Editing a minibinder against a Mycobacteroides abscessus DUF6973 domain-containing protein

Target sequence: MNPVDCSRSQSSPQKAVDESKKAFPESQNEFDNRLDAARHCIWQGLMTEMANQDFAKRMGYAHEIDSPSPTAGPRKMDEHNNDIGQAIGLQNEGNQQAIIDQCITKATSAAIVPNMDTIADLSAYAGQLVAMRPN

Starting binder, 68 residues: MTAEQKVLIELAKEIKKLKKEVDRLEKELGKDHPKTIKARRKYERHLTVFPQNPVEVDGKLFLVDNFR

The target site is mostly helical, with hydrophobic residues such as W43, F55 and M59 among polar and charged ones such as S12, H63 and D66. All structures and binding outcomes here are computer predictions, not measurements. Each trial edits the incumbent, the best binder so far.

1. Does combining L8H and E10K in helix 1 with the loop edit F50L gain or lose affinity? The starting binder has no reliable placement, so its contacts are unknown. Result: It loses predicted affinity. The variant cannot be placed reliably either, leaving the loss unexplained.

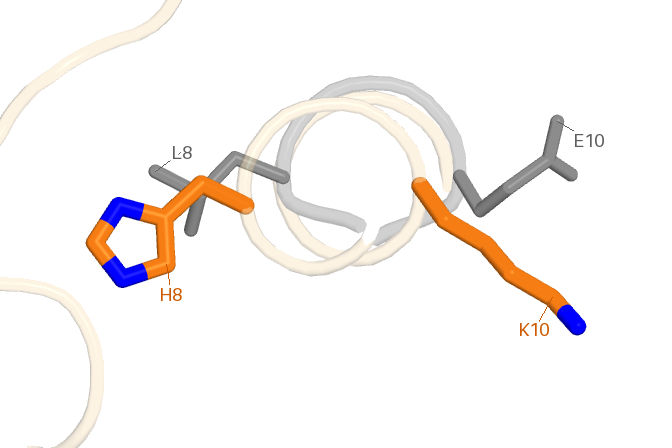
L8H and E10K, with old side chains gray and new ones orange; target residues, blue when shown, are too distant here. Here and below, any dashes link polar atoms that lie close in one sampled model; the description keeps to bonds found in a majority of the models.

2. Is it correct that Q52E, at a loop position with unknown contacts, outperforms the incumbent? Result: Yes, predicted binding improves, and Q52E is kept. The binder now has a credible pose, but E52 makes no consistent target contact that would explain it.

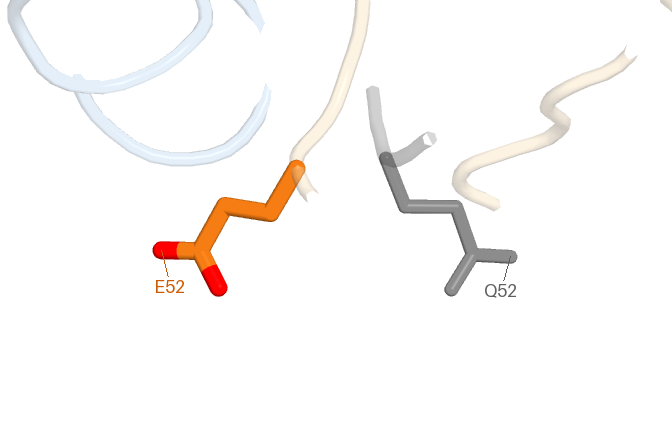
Q52E, with no target residue near enough to draw.

3. What does E4S do to binding? In helix 1, E4 lies against target M59, A62, H63 and D66 and hydrogen-bonds to the last two. Result: It weakens predicted binding. The pose becomes uncertain, suggesting that glutamate helps anchor the helix despite the nearby negative charge of D66.

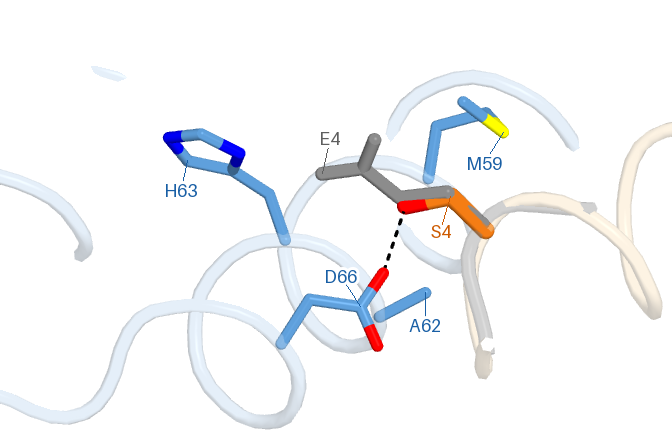
E4S beside target M59, A62, H63 and D66.

4. Does F67Y, at a loop residue with no lasting target contact, gain or lose affinity? Result: Neither; predicted affinity is about the same, and the incumbent stays. The pose shifts, but tyrosine also finds no steady partner.

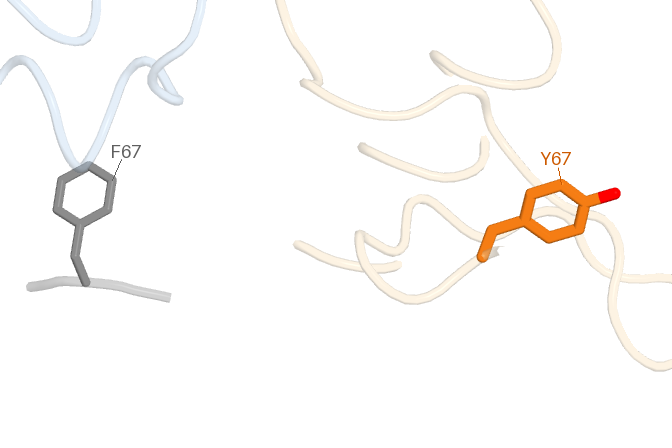
F67Y, with no target residue in drawing range.

5. Does L8K with E10M outperform the incumbent? In helix 1, L8 rests on target M59, while E10 grazes target F55 and R58. Result: No, predicted binding is far worse. No reliable pose remains. A charge beside the hydrophobic M59 may be costly, though either edit could be responsible.

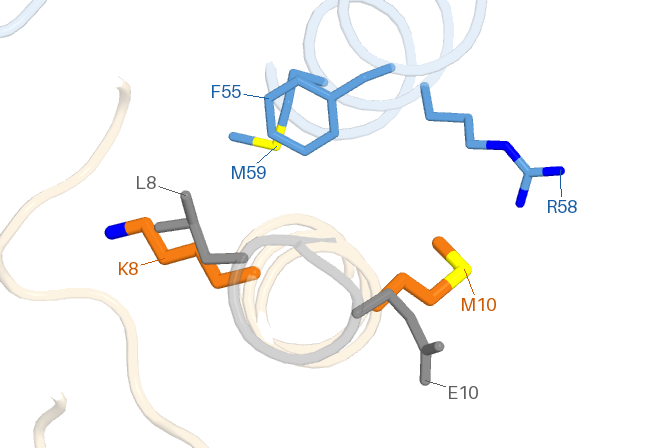
L8K and E10M beside target F55, R58 and M59.

6. What does D65F, at a loop residue without a steady target partner, do to binding? Result: It greatly strengthens predicted binding and is kept. F65 nestles against target P13, W43 and M59, probably burying a nonpolar patch that suits aspartate poorly. Binder T48 and E52 also gain hydrogen bonds to target S12 and S11, respectively.

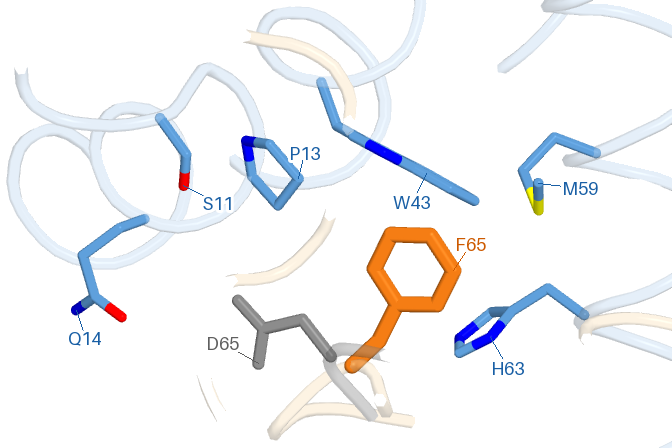
D65F among target S11, P13, Q14, W43, M59 and H63.

7. Does E4S gain or lose affinity in this incumbent, where E4 contacts target A62 and hydrogen-bonds to H63 and D66? Result: It loses a great deal of predicted affinity. Serine bonds to target D66 but gives up A62 and H63, probably because it is too short.

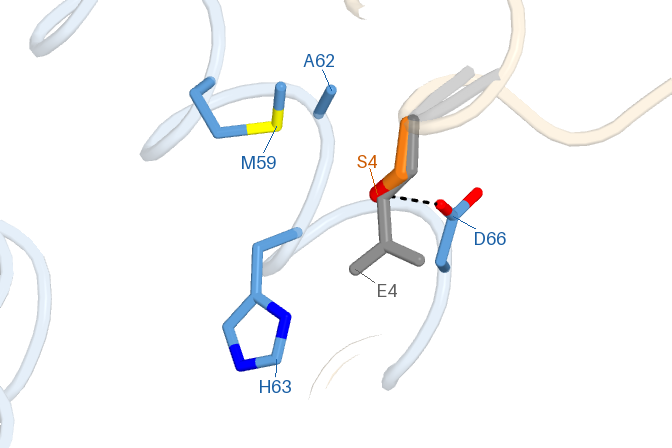
E4S with target M59, A62, H63 and D66.

8. Is it correct that I15V with R45G outperforms the incumbent? I15, in helix 1, has no regular target contact; R45, in helix 2, forms a salt bridge with target E49 and touches M50. Result: Yes, predicted binding improves, and both are kept. V15 stays unengaged and G45 only brushes target M50 and A51, but binder E14, F65 and F67 gain packing. Removing arginine may let the binder settle, though neither edit is tested alone.

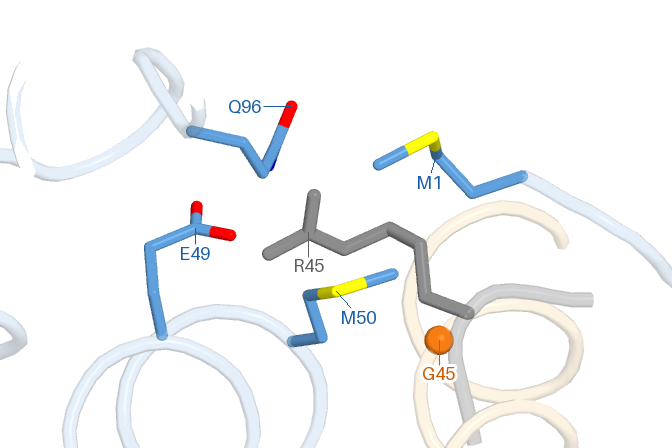
R45G with target M1, E49, M50 and Q96.

9. What do E4D and L47F do to binding? E4 engages target A62, H63 and D66; L47, in helix 2, has no steady partner. Result: They sharply weaken predicted binding. F47 reaches target C6, while D4 loses target A62 and H63 but stays near the negative D66. Aspartate plausibly keeps the repulsion without glutamate's reach, although F47 may contribute.

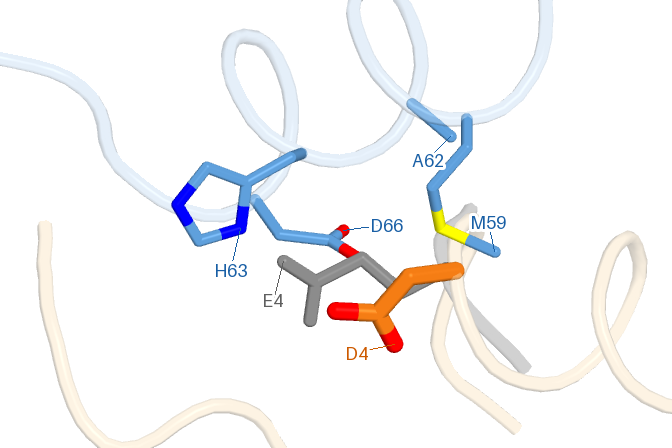
E4D beside target M59, A62, H63 and D66.

10. Does combining L8E, L11F and P51V gain or lose affinity? In helix 1, L8 and L11 rest on target M59 and F55, respectively; loop residue P51 skims target S11 and P13. Result: Predicted affinity falls steeply. F11 still meets target F55, but E8 scarcely reaches M59, V51 only grazes S11, and binder T48 loses hydrogen bonds to target S12. Charge at position 8 is again a suspect, without being isolated.

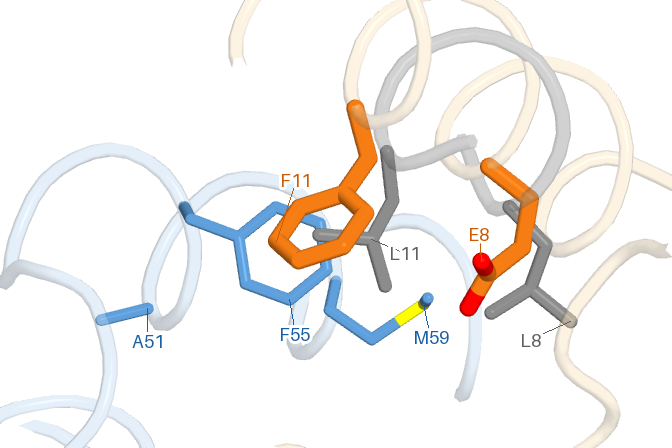
L8E and L11F beside target A51, F55 and M59.

11. Does R41K, at a helix 2 residue that just brushes target G94, outperform the incumbent? Result: No, predicted binding is on par, and the incumbent stays. Lysine keeps the charge and has no steady contact, consistent with a peripheral position.

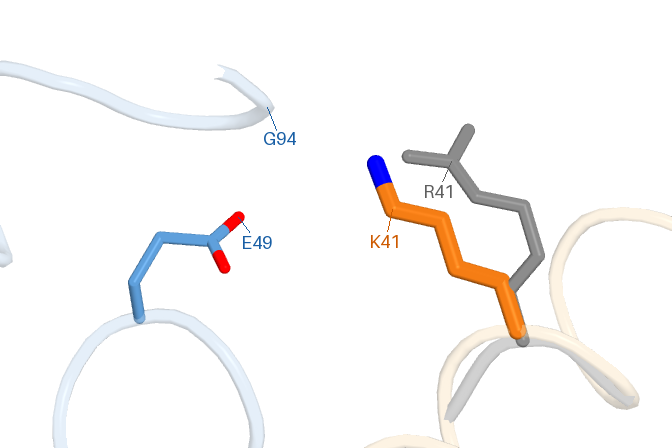
R41K with target E49 and G94.

12. What do V7M and V49I do to binding? V7, in helix 1, touches target R58 and M59; V49, in helix 2, touches target M47. Result: Predicted binding holds steady, and neither is kept. Both larger residues reach target F55, and I49 adds target M50, but binder F65 and F67 lose interactions with target H63. Gains and losses may cancel.

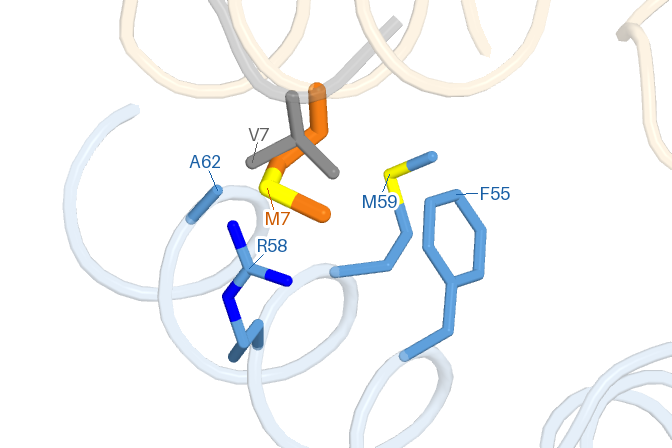
V7M beside target F55, R58, M59 and A62.

13. Does combining A3Q, T48A and P54Y gain or lose affinity? A3, in helix 1, contacts target A62, I65 and D66. T48, in helix 2, hydrogen-bonds to target S12 and touches M50; strand residue P54 has no steady partner. Result: It gains predicted affinity, and all three are kept. Q3 preserves alanine's contacts, A48 retains only the backbone bonds to target S12, and Y54 stays unengaged. Binder V49 adds target A51, but the contacts do not clearly explain the gain.

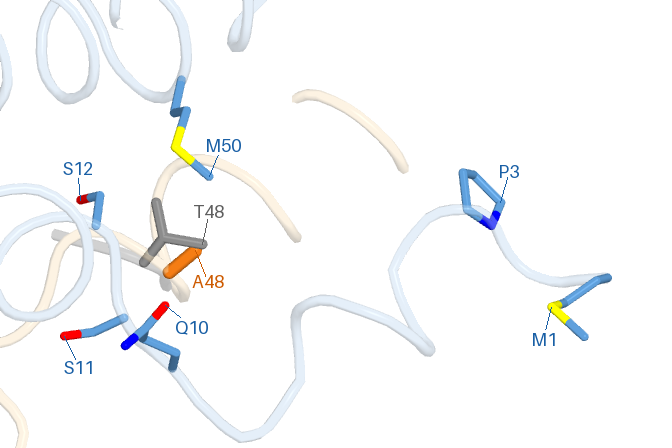
T48A among target M1, P3, Q10, S11, S12 and M50.

14. Is it correct that V7L, replacing the valine against target R58 and M59, outperforms the incumbent? Result: No, it underperforms in predicted binding. Leucine adds target F55, but binder Q3, E14 and V49 each lose some packing. Its shape may nudge other residues out of place.

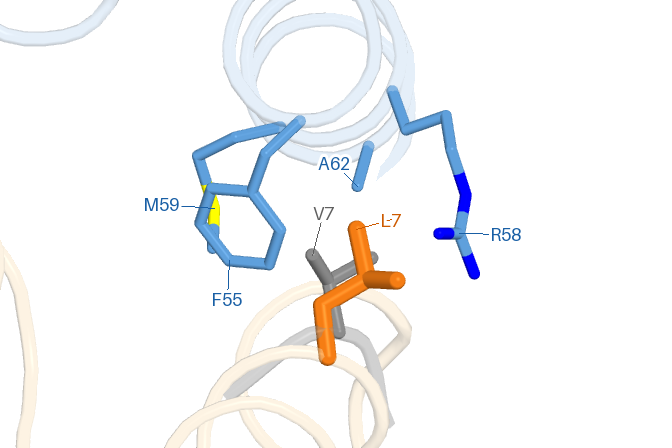
V7L beside target F55, R58, M59 and A62.

15. What do Q3L, E14Y and F67D do to binding? In helix 1, Q3 contacts target A62, I65 and D66, and E14 meets target F55. F67 now lies against target V17, R39, W43 and H63. Result: They greatly weaken predicted binding. L3 and Y14 keep the old partners, with L3 adding target Y61, whereas D67 loses them all. Removing the aromatic ring is the likeliest cause among the three.

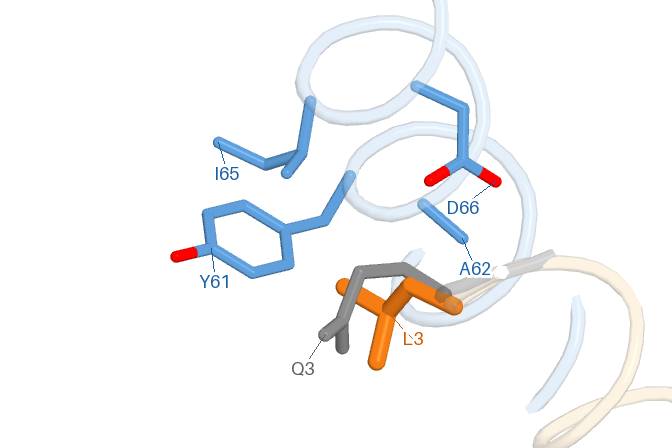
Q3L beside target Y61, A62, I65 and D66.

16. Does F67R, replacing that same ring against target V17, R39, W43 and H63, gain or lose affinity? Result: It loses predicted affinity. Arginine finds no steady contact, the pose shifts, and binder E4 loses target A62 and H63. This patch appears to prefer a nonpolar ring to either charge.

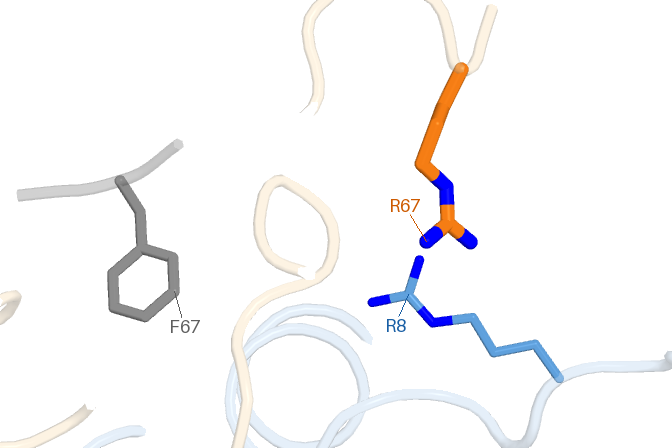
F67R with target R8.

17. Does H46N, at a helix 2 residue resting on target A51, outperform the incumbent? Result: No, predicted binding is worse. Asparagine still meets A51, but binder V49 no longer does. Histidine's bulk may help seat the helix, though the contacts offer little evidence.

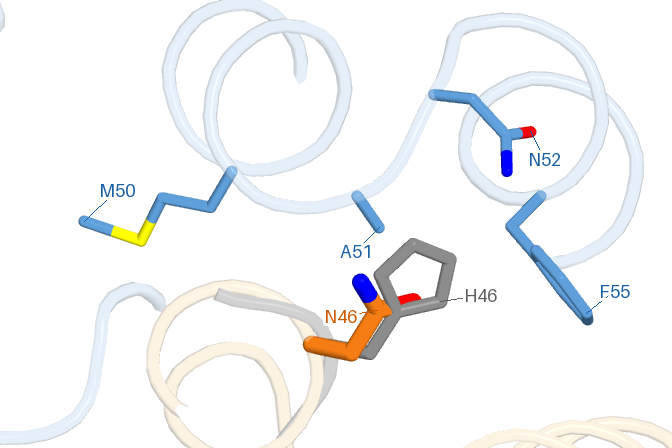
H46N beside target M50, A51, N52 and F55.

18. What does E4K do to binding? E4 touches target M59 and A62, hydrogen-bonds to H63 and sits near the like-charged D66. Result: It severely weakens predicted binding. Lysine forms a salt bridge with target D66 but loses M59 and H63, and neighboring helix 1 contacts rearrange. The new charge pair apparently cannot replace glutamate's hold on H63.

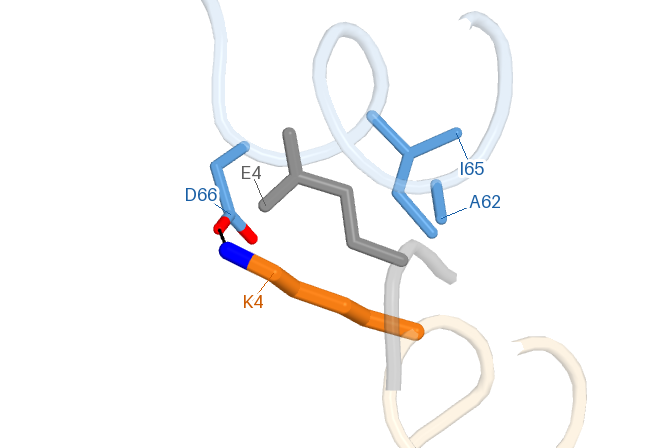
E4K beside target A62, I65 and D66.

The best design comes from trial 13 and carries A3Q, I15V, R45G, T48A, Q52E, P54Y and D65F. Its interface is confidently modelled, and its predicted binding is far better than the starting binder's.

Final sequence: MTQEQKVLIELAKEVKKLKKEVDRLEKELGKDHPKTIKARRKYEGHLAVFPENYVEVDGKLFLVFNFR

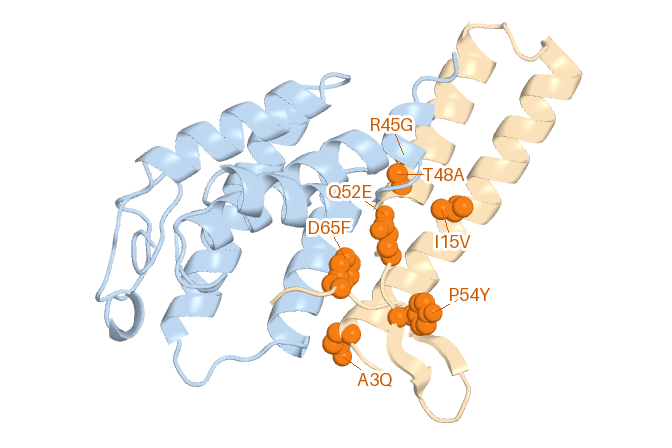
The final complex, with the target pale blue, the binder pale orange and side chains changed from the start as orange spheres.

The predictions favor phenylalanines at binder positions 65 and 67, covering the patch around target W43. They also favor glutamate at position 4, reaching target H63; serine, lysine and the aspartate-containing variant all fare worse. Hydrophobic V7, L8, L11 and V49 on the binder cover target M47, M50, F55 and M59, while histidine is preferred to asparagine at position 46.

Polar contacts complete the modelled interface: the backbone of binder A48 bonds to target S12, binder E52 and N66 bond to target S11 and Q14, and binder R68 pairs with target D32 and D36. The predictions argue against charge at position 67, and less certainly at 8, and against enlarging position 7 or adding a salt bridge at the expense of existing contacts.